Designing a helical minibinder against a YgjP-like metallopeptidase domain

The surface that the binder covered was a stretch of helix, strand and loop, rich in arginine. It belongs to a YgjP-like metallopeptidase domain-containing protein from Spirochaetota. Every structure and every effect on binding described here was predicted by computation, not measured.

The target sequence: MKSTGKVGTIRYTLLTSRANRRITIRVGPDGILAIRAPRRVSRRVIEELITEHREHLLNRIDEEVRDAHTYEDGDRFPYAGGMVALQLRTGNDYRAYIEDDLLVVSARNIQDKGRILHAIKTLYRAEARRRIGPLVEQWSRTLGVSAPSFTIRDSKKRWGSCSKEGRLNFSLRSQALGEEELSYLVLHEVAHLVHFNHSGEFKALLQTHMSDYKIRQKRMYAMQRASQLIY

The starting binder, 77 residues long: MEELIEVYEELADKIKVFRKALKEFIKSLKEAGEKGEGLTPNHLDDLEYLKDLGKEILETYEEFVLVFKEEVKKALQ

A model of the two together, with the target as the first chain:
């Protein structure tokens, strides 16, 4: 069940569903809260939560609106531990590449934000395969396992995962990470092929092969918000 | 179950993008026809864009099917 509402100046959309086990609140680039909740949660309860956390939510809304992408020259995108600045060029196709600190996008129509966004996503997906592939090979060899297959997904909450069958997934948002944090993320997921749980043995494995892994993990988690701006 | 929903939402978003792009492409073809104009290299580039979007949908759908099968297997245990 989908509905809309507001509390003071805070606008929201609400989706109630049996598939939702908890209330989640995301702030969209338009400054509207996207709220998902279990079927039994009333609008009244949602609006009471918004009121209770009003100042925090207003701060989050201000940050999100301020950081929202315009897809115009000078717009900034996270990449490899830093930022790259969008430079649009009129051309005969829609292509993107990174040149030093620039994200260069060729476009037939520089006003076609949808096509520009697609070109940027295509570039970042290619960069993810290019940067992660060698790391999967390196860590698999180091840990004595066969190199698994992996996919790149647009996961908003998780950096990566390892299935019971040994299939790896990495979020496209991983491309916001610098090389040390990306290497840690890959090691973490490959290590699940050796130790399925986050046991003492799993942590010892990480410590053995990456003595500063806790520092890298902390830096990765600090990138969570910036990673939402990857495109 | 959370992974399944996430992949479904990703699939739904890609379908929405494809539908918009297809509508715009069909509109551009109709405008060319009304003006008595032929197909252009720009129309071909737009068709390749639709093909790329379709490929992304198929890949995400295949992932959804895989995750769905894993969830059924867990429920049967």

Two binder helices met this surface. Helix 1 placed E3 and V7 against the target's R153. Helix 2 ran from N42, D45 and D46, near the target's R108, to L66, beside the target's R167. Each variant carried substitutions in the binder and was compared with the best design so far.

We began with L66Q in helix 2, where the leucine rested against the target's R167. Computed binding stayed about level, and leucine was kept. Glutamine leaned on the same arginine, suggesting that this contact did not require a hydrophobic side chain.

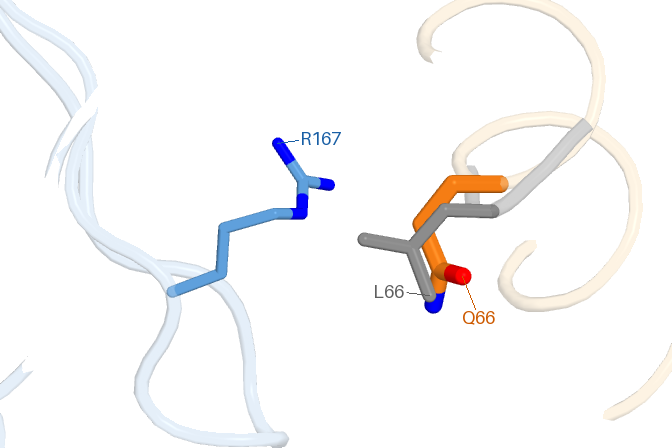
L66Q beside the target's R167, with the old side chain gray, the new one orange and target residues blue. Each close-up shows one of several predicted models, with close polar atoms joined by dashes; the text counts only contacts that most of the models share.

Next came D45E and E63Q, both in helix 2. D45 had formed salt bridges with the target's R108 and R115, and E63 with its R153. Computed binding went up, making this the best design so far. The longer E45 kept the R108 bridge and reached the target's D93 and the backbone of Y94, while Q63 only grazed its T151 and N169. New salt bridges appeared elsewhere, including binder E10 to target R153. The gain may have come from this rearrangement, and neither substitution could be credited alone.

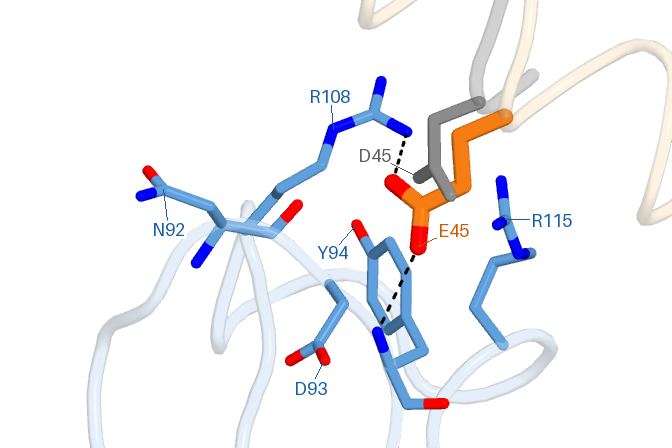
D45E among the target's N92, D93, Y94, R108 and R115.

K14M in helix 1 was paired with D52T in helix 2. K14 had sat near the target's like-charged R125, and D52 had hydrogen-bonded to its H118. Again computed binding rose, and both substitutions were carried forward. M14 made no lasting contact and T52 only brushed H118, but the binder's L53 now settled against that histidine. Relief of charge repulsion is a plausible explanation, although the two changes were never separated.

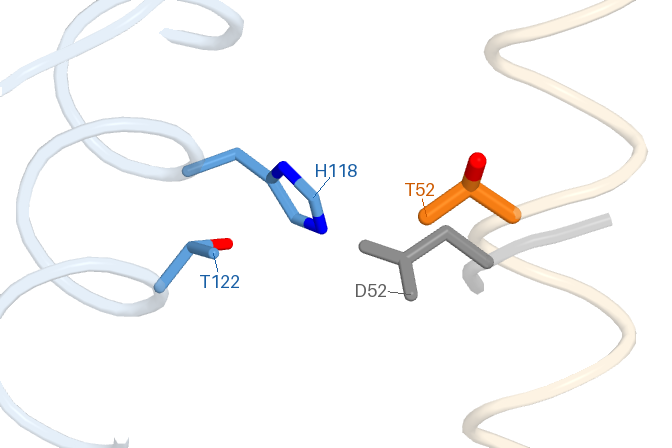
D52T near the target's H118 and T122.

E45L and E70A changed two glutamates in helix 2. E45 now bridged the target's R108 and R115, while E70 bridged its R167 and lay against its like-charged E165. Computed binding went down sharply, and the variant was dropped. L45 rested on the target's Y94 and R108, and A70 scarcely reached its former neighbors. Nonpolar contact apparently could not replace the salt bridges lost at the two sites.

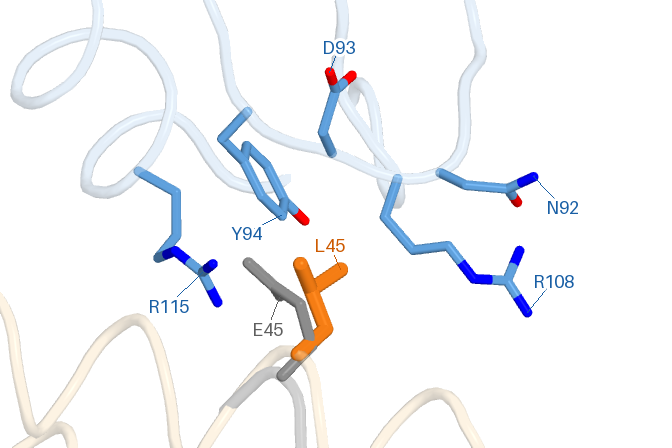
E45L with the target's N92, D93, Y94, R108 and R115.

E45P changed only the glutamate that paired with the target's R108 and R115. The result was a large fall in computed binding, so E45 stayed. Proline touched just the target's N92, and the binder's N42 also lost its hold on R108. Proline has neither a charge nor a backbone amide hydrogen, so lost salt bridges and a disturbed helix may both have contributed.

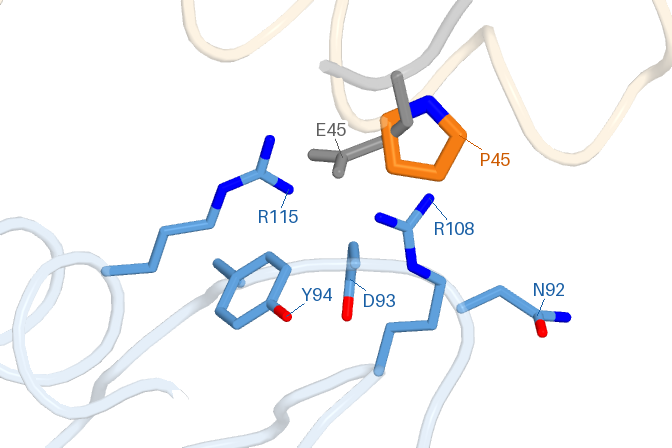
E45P shown with the target's N92, D93, Y94, R108 and R115.

E3Q and E70K involved both helices. E3 had bridged the target's R153 and R167 and hydrogen-bonded to its N169, and E70 had shared R167. Computed binding dropped steeply, and neither was adopted. Both new residues lacked steady contacts, and the binder's V7 and E10 slipped off R153. Removing two acids and adding a lysine probably suited this cluster of arginines poorly.

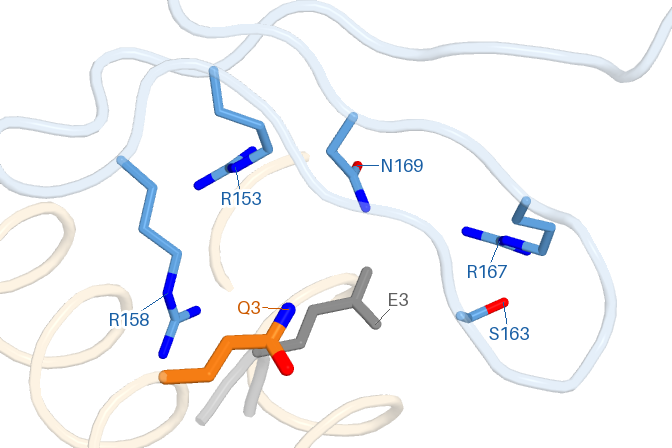
E3Q near the target's R153, R158, S163, R167 and N169.

E45D restored the original aspartate opposite the target's R108 and R115, while L66I replaced the leucine lying on its R167. There was little change in computed binding, and the best design so far stood. D45 made both salt bridges, and I66 hardly touched R167. Charge seemed to matter more than length at position 45.

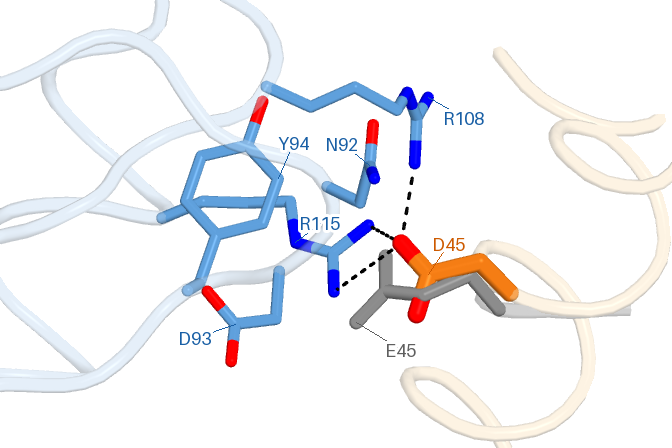
E45D facing the target's R108 and R115, with N92, D93 and Y94 nearby.

E3Q was then combined with Y49K. E3 had held the target's R153, R167 and N169, and Y49, in helix 2, had lain against its R115 and H118. Computed binding went far down, and the pair was discarded. The binder could not be placed reliably, so its new contacts were unknown. Losing an acid at one site while putting a positive charge beside an arginine at another may have weakened both.

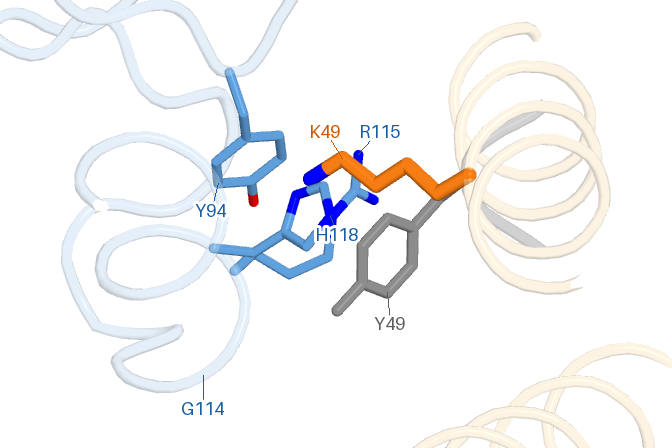
Y49K, with the variant laid onto the earlier design's pose, near the target's Y94, G114, R115 and H118.

In helix 1, E10P replaced a glutamate that rested on the target's R153 and D154 and hydrogen-bonded to the D154 backbone. This sent computed binding down a long way, and it was not kept. P10 made only glancing contact with D154, and the binder's E3 lost its bond to the target's N169. Proline probably distorted the helix that presents E3.

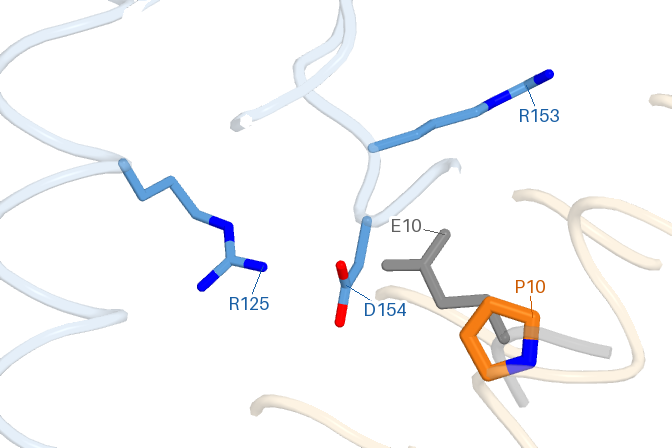
E10P beside the target's R125, R153 and D154.

E10L came together with E70R. E10 had contacted the target's R153 and D154, and E70 its E165 and R167. Computed binding fell heavily, leaving the best design so far in place. L10 still lay on D154, but R70 sat near the target's positive R153. The binder's E3 lost its links to R167 and N169, and its E45 lost the bridge to the target's R115. The charge reversal is a likely cause, though the leucine may have contributed.

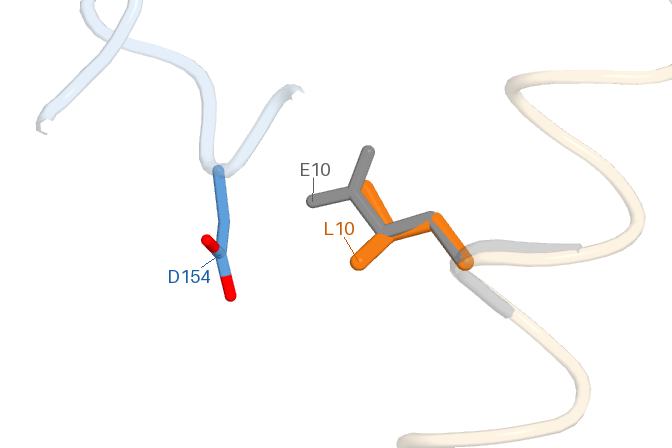
E10L beside the target's D154, with the old binder laid onto the new pose.

Another variant joined N42Q to E70A in helix 2. N42 had touched and hydrogen-bonded to the target's R108, and E70 had bridged its R167. Computed binding went down, and both were left behind. Q42 preserved the contacts with R108, whereas A70 had almost none. That points toward the lost salt bridge, although position 70 was never changed alone.

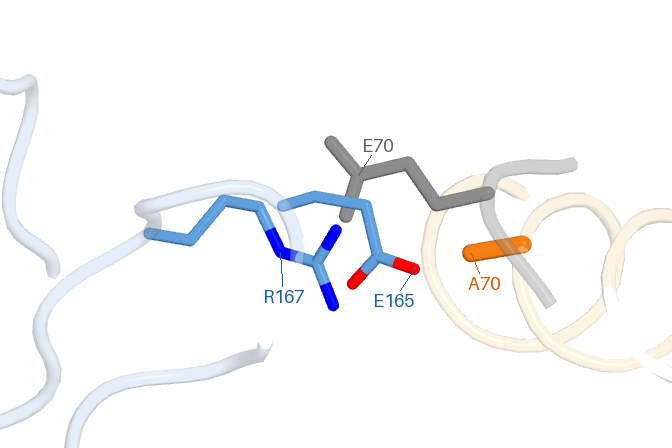
E70A next to the target's E165 and R167.

With E10I, the glutamate against the target's R153 and D154 became a branched hydrocarbon. Computed binding held about steady, and E10 remained. Isoleucine lay against both residues without the backbone hydrogen bond, and the binder's E6 gained a bond to the target's S155. Position 10 thus seemed able to do without a charge, which supports the idea that proline's trouble was structural.

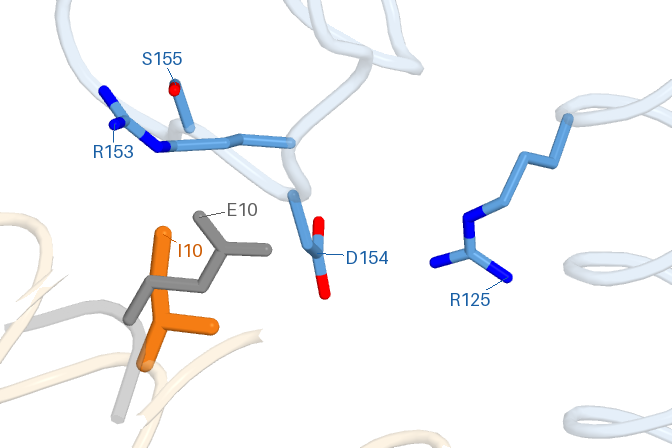
E10I with the target's R125, R153, D154 and S155.

V7I enlarged the helix 1 valine that sat on the target's R153. It made no real difference to computed binding and was not retained. Isoleucine occupied the same spot. The binder's K74 gained a salt bridge to the target's E165, while its Q63 and L66 lost contacts, so small changes may have cancelled out.

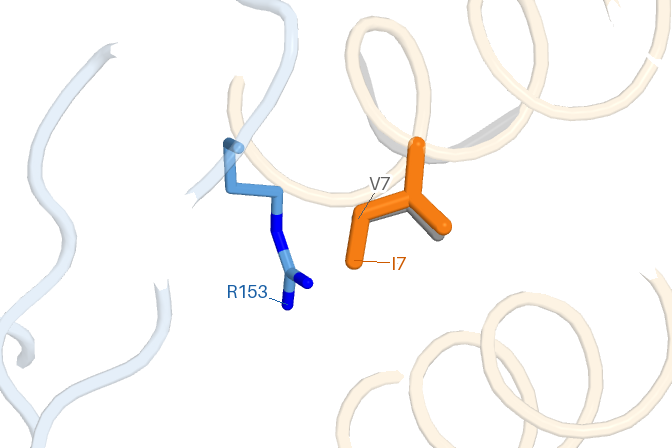
V7I against the target's R153, with the old binder laid onto the new pose.

K30E reversed the charge of a helix 1 residue that had no stable contact with the target. Up went computed binding, and this became the best design so far. E30 made no stable contact either, so contacts did not explain the gain. A more negative binder may be drawn to this positive surface at longer range.

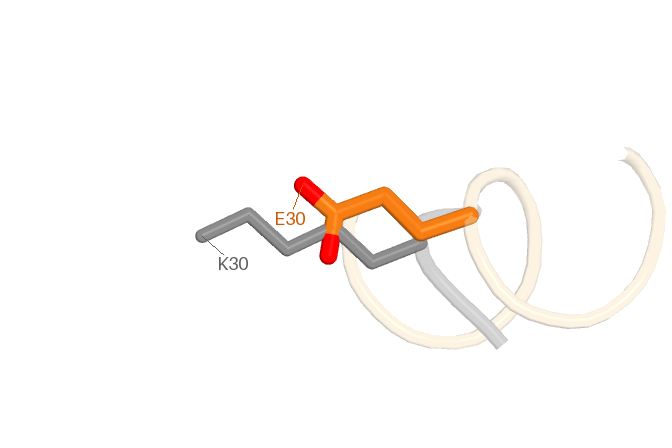
K30E, with no target residue close enough to be drawn.

E3Y put an aromatic ring in place of the glutamate that held the target's R153, R167 and N169. Computed binding declined, so E3 stayed. Tyrosine hydrogen-bonded to the target's R153, S161 and N169 and lay against R153 and R158. However, both salt bridges at position 3 vanished, as did one from the binder's E2 to R158. The neutral contacts were apparently worth less than the charge pairs.

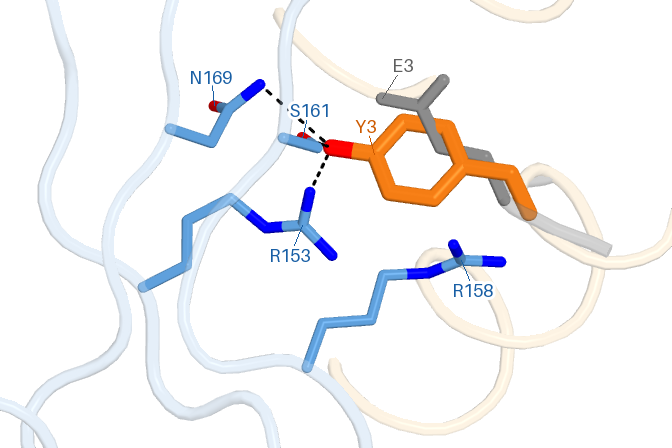
E3Y among the target's R153, R158, S161 and N169, with the old binder laid onto the new pose.

E3H and E70K replaced the two glutamates that shared the target's R167, with E3 also holding its R153 and N169. Computed binding went down by a wide margin, and the variant was set aside. The binder shifted on the surface, and neither new residue found a lasting partner. As with E3Q and E70K, the likely reason was the loss of negative charge facing these arginines.

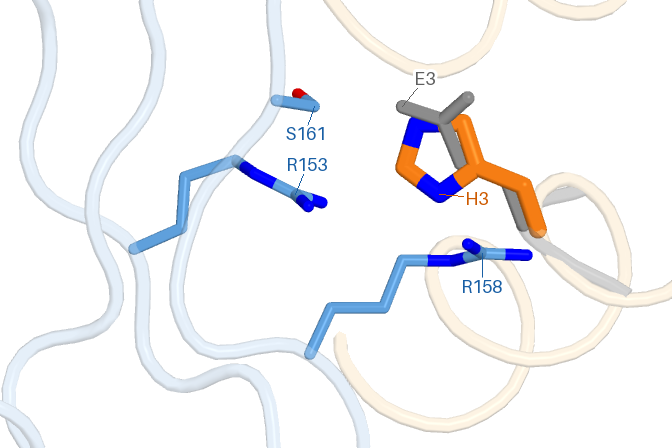
E3H near the target's R153, R158 and S161, with the old binder laid onto the new pose.

E6D shortened a helix 1 glutamate that hydrogen-bonded to the target's S155. Computed binding was essentially unchanged, and E6 was kept. Aspartate instead formed a salt bridge with the target's R158, seemingly an even trade.

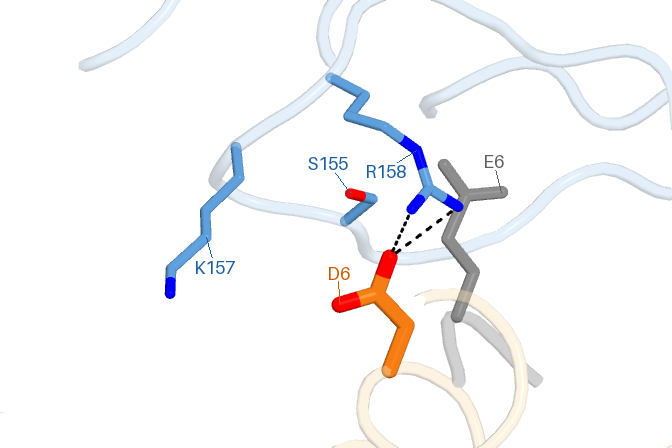
E6D beside the target's S155, K157 and R158.

The best design overall carried K14M, K30E, D45E, D52T and E63Q. Its computed binding was far above that of the start, and its interface was predicted with confidence.

The final sequence: MEELIEVYEELADMIKVFRKALKEFIKSLEEAGEKGEGLTPNHLEDLEYLKTLGKEILETYEQFVLVFKEEVKKALQ

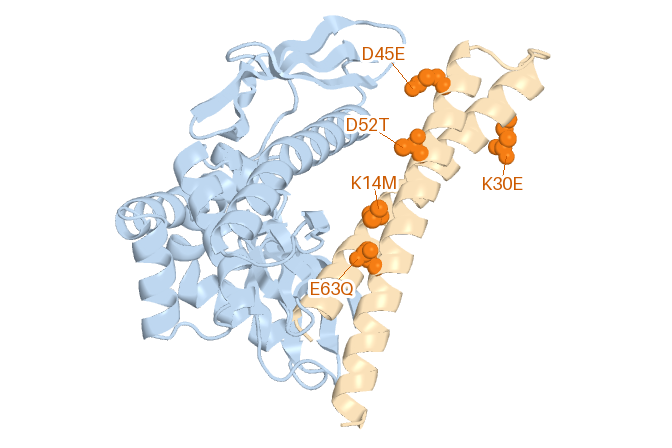
The whole final complex, with the target pale blue, the binder pale orange and side chains that differ from the start as orange spheres.

For this target, the predictions favor acidic side chains facing two groups of arginines. At one, they favor glutamate at binder position 3, pairing with the target's R153 and R167, and probably at position 70, sharing R167. At the other, they favor either glutamate or aspartate at binder position 45, opposite the target's R108 and R115, with the binder's N42 and D46 alongside.

Between these sites, the binder's Y49 and L53 covered the target's H118 in the model, though neither was changed alone. There was more freedom at binder positions 6 (either acid), 7 (valine or isoleucine), 10 (glutamate or isoleucine) and 66 (leucine, glutamine or isoleucine). The predictions also favor glutamate over lysine at position 30, away from the interface. They argue against proline in the contacting helices, against trading the main salt bridges for neutral contacts, and against bringing lysine or arginine close to the target's own positive charges.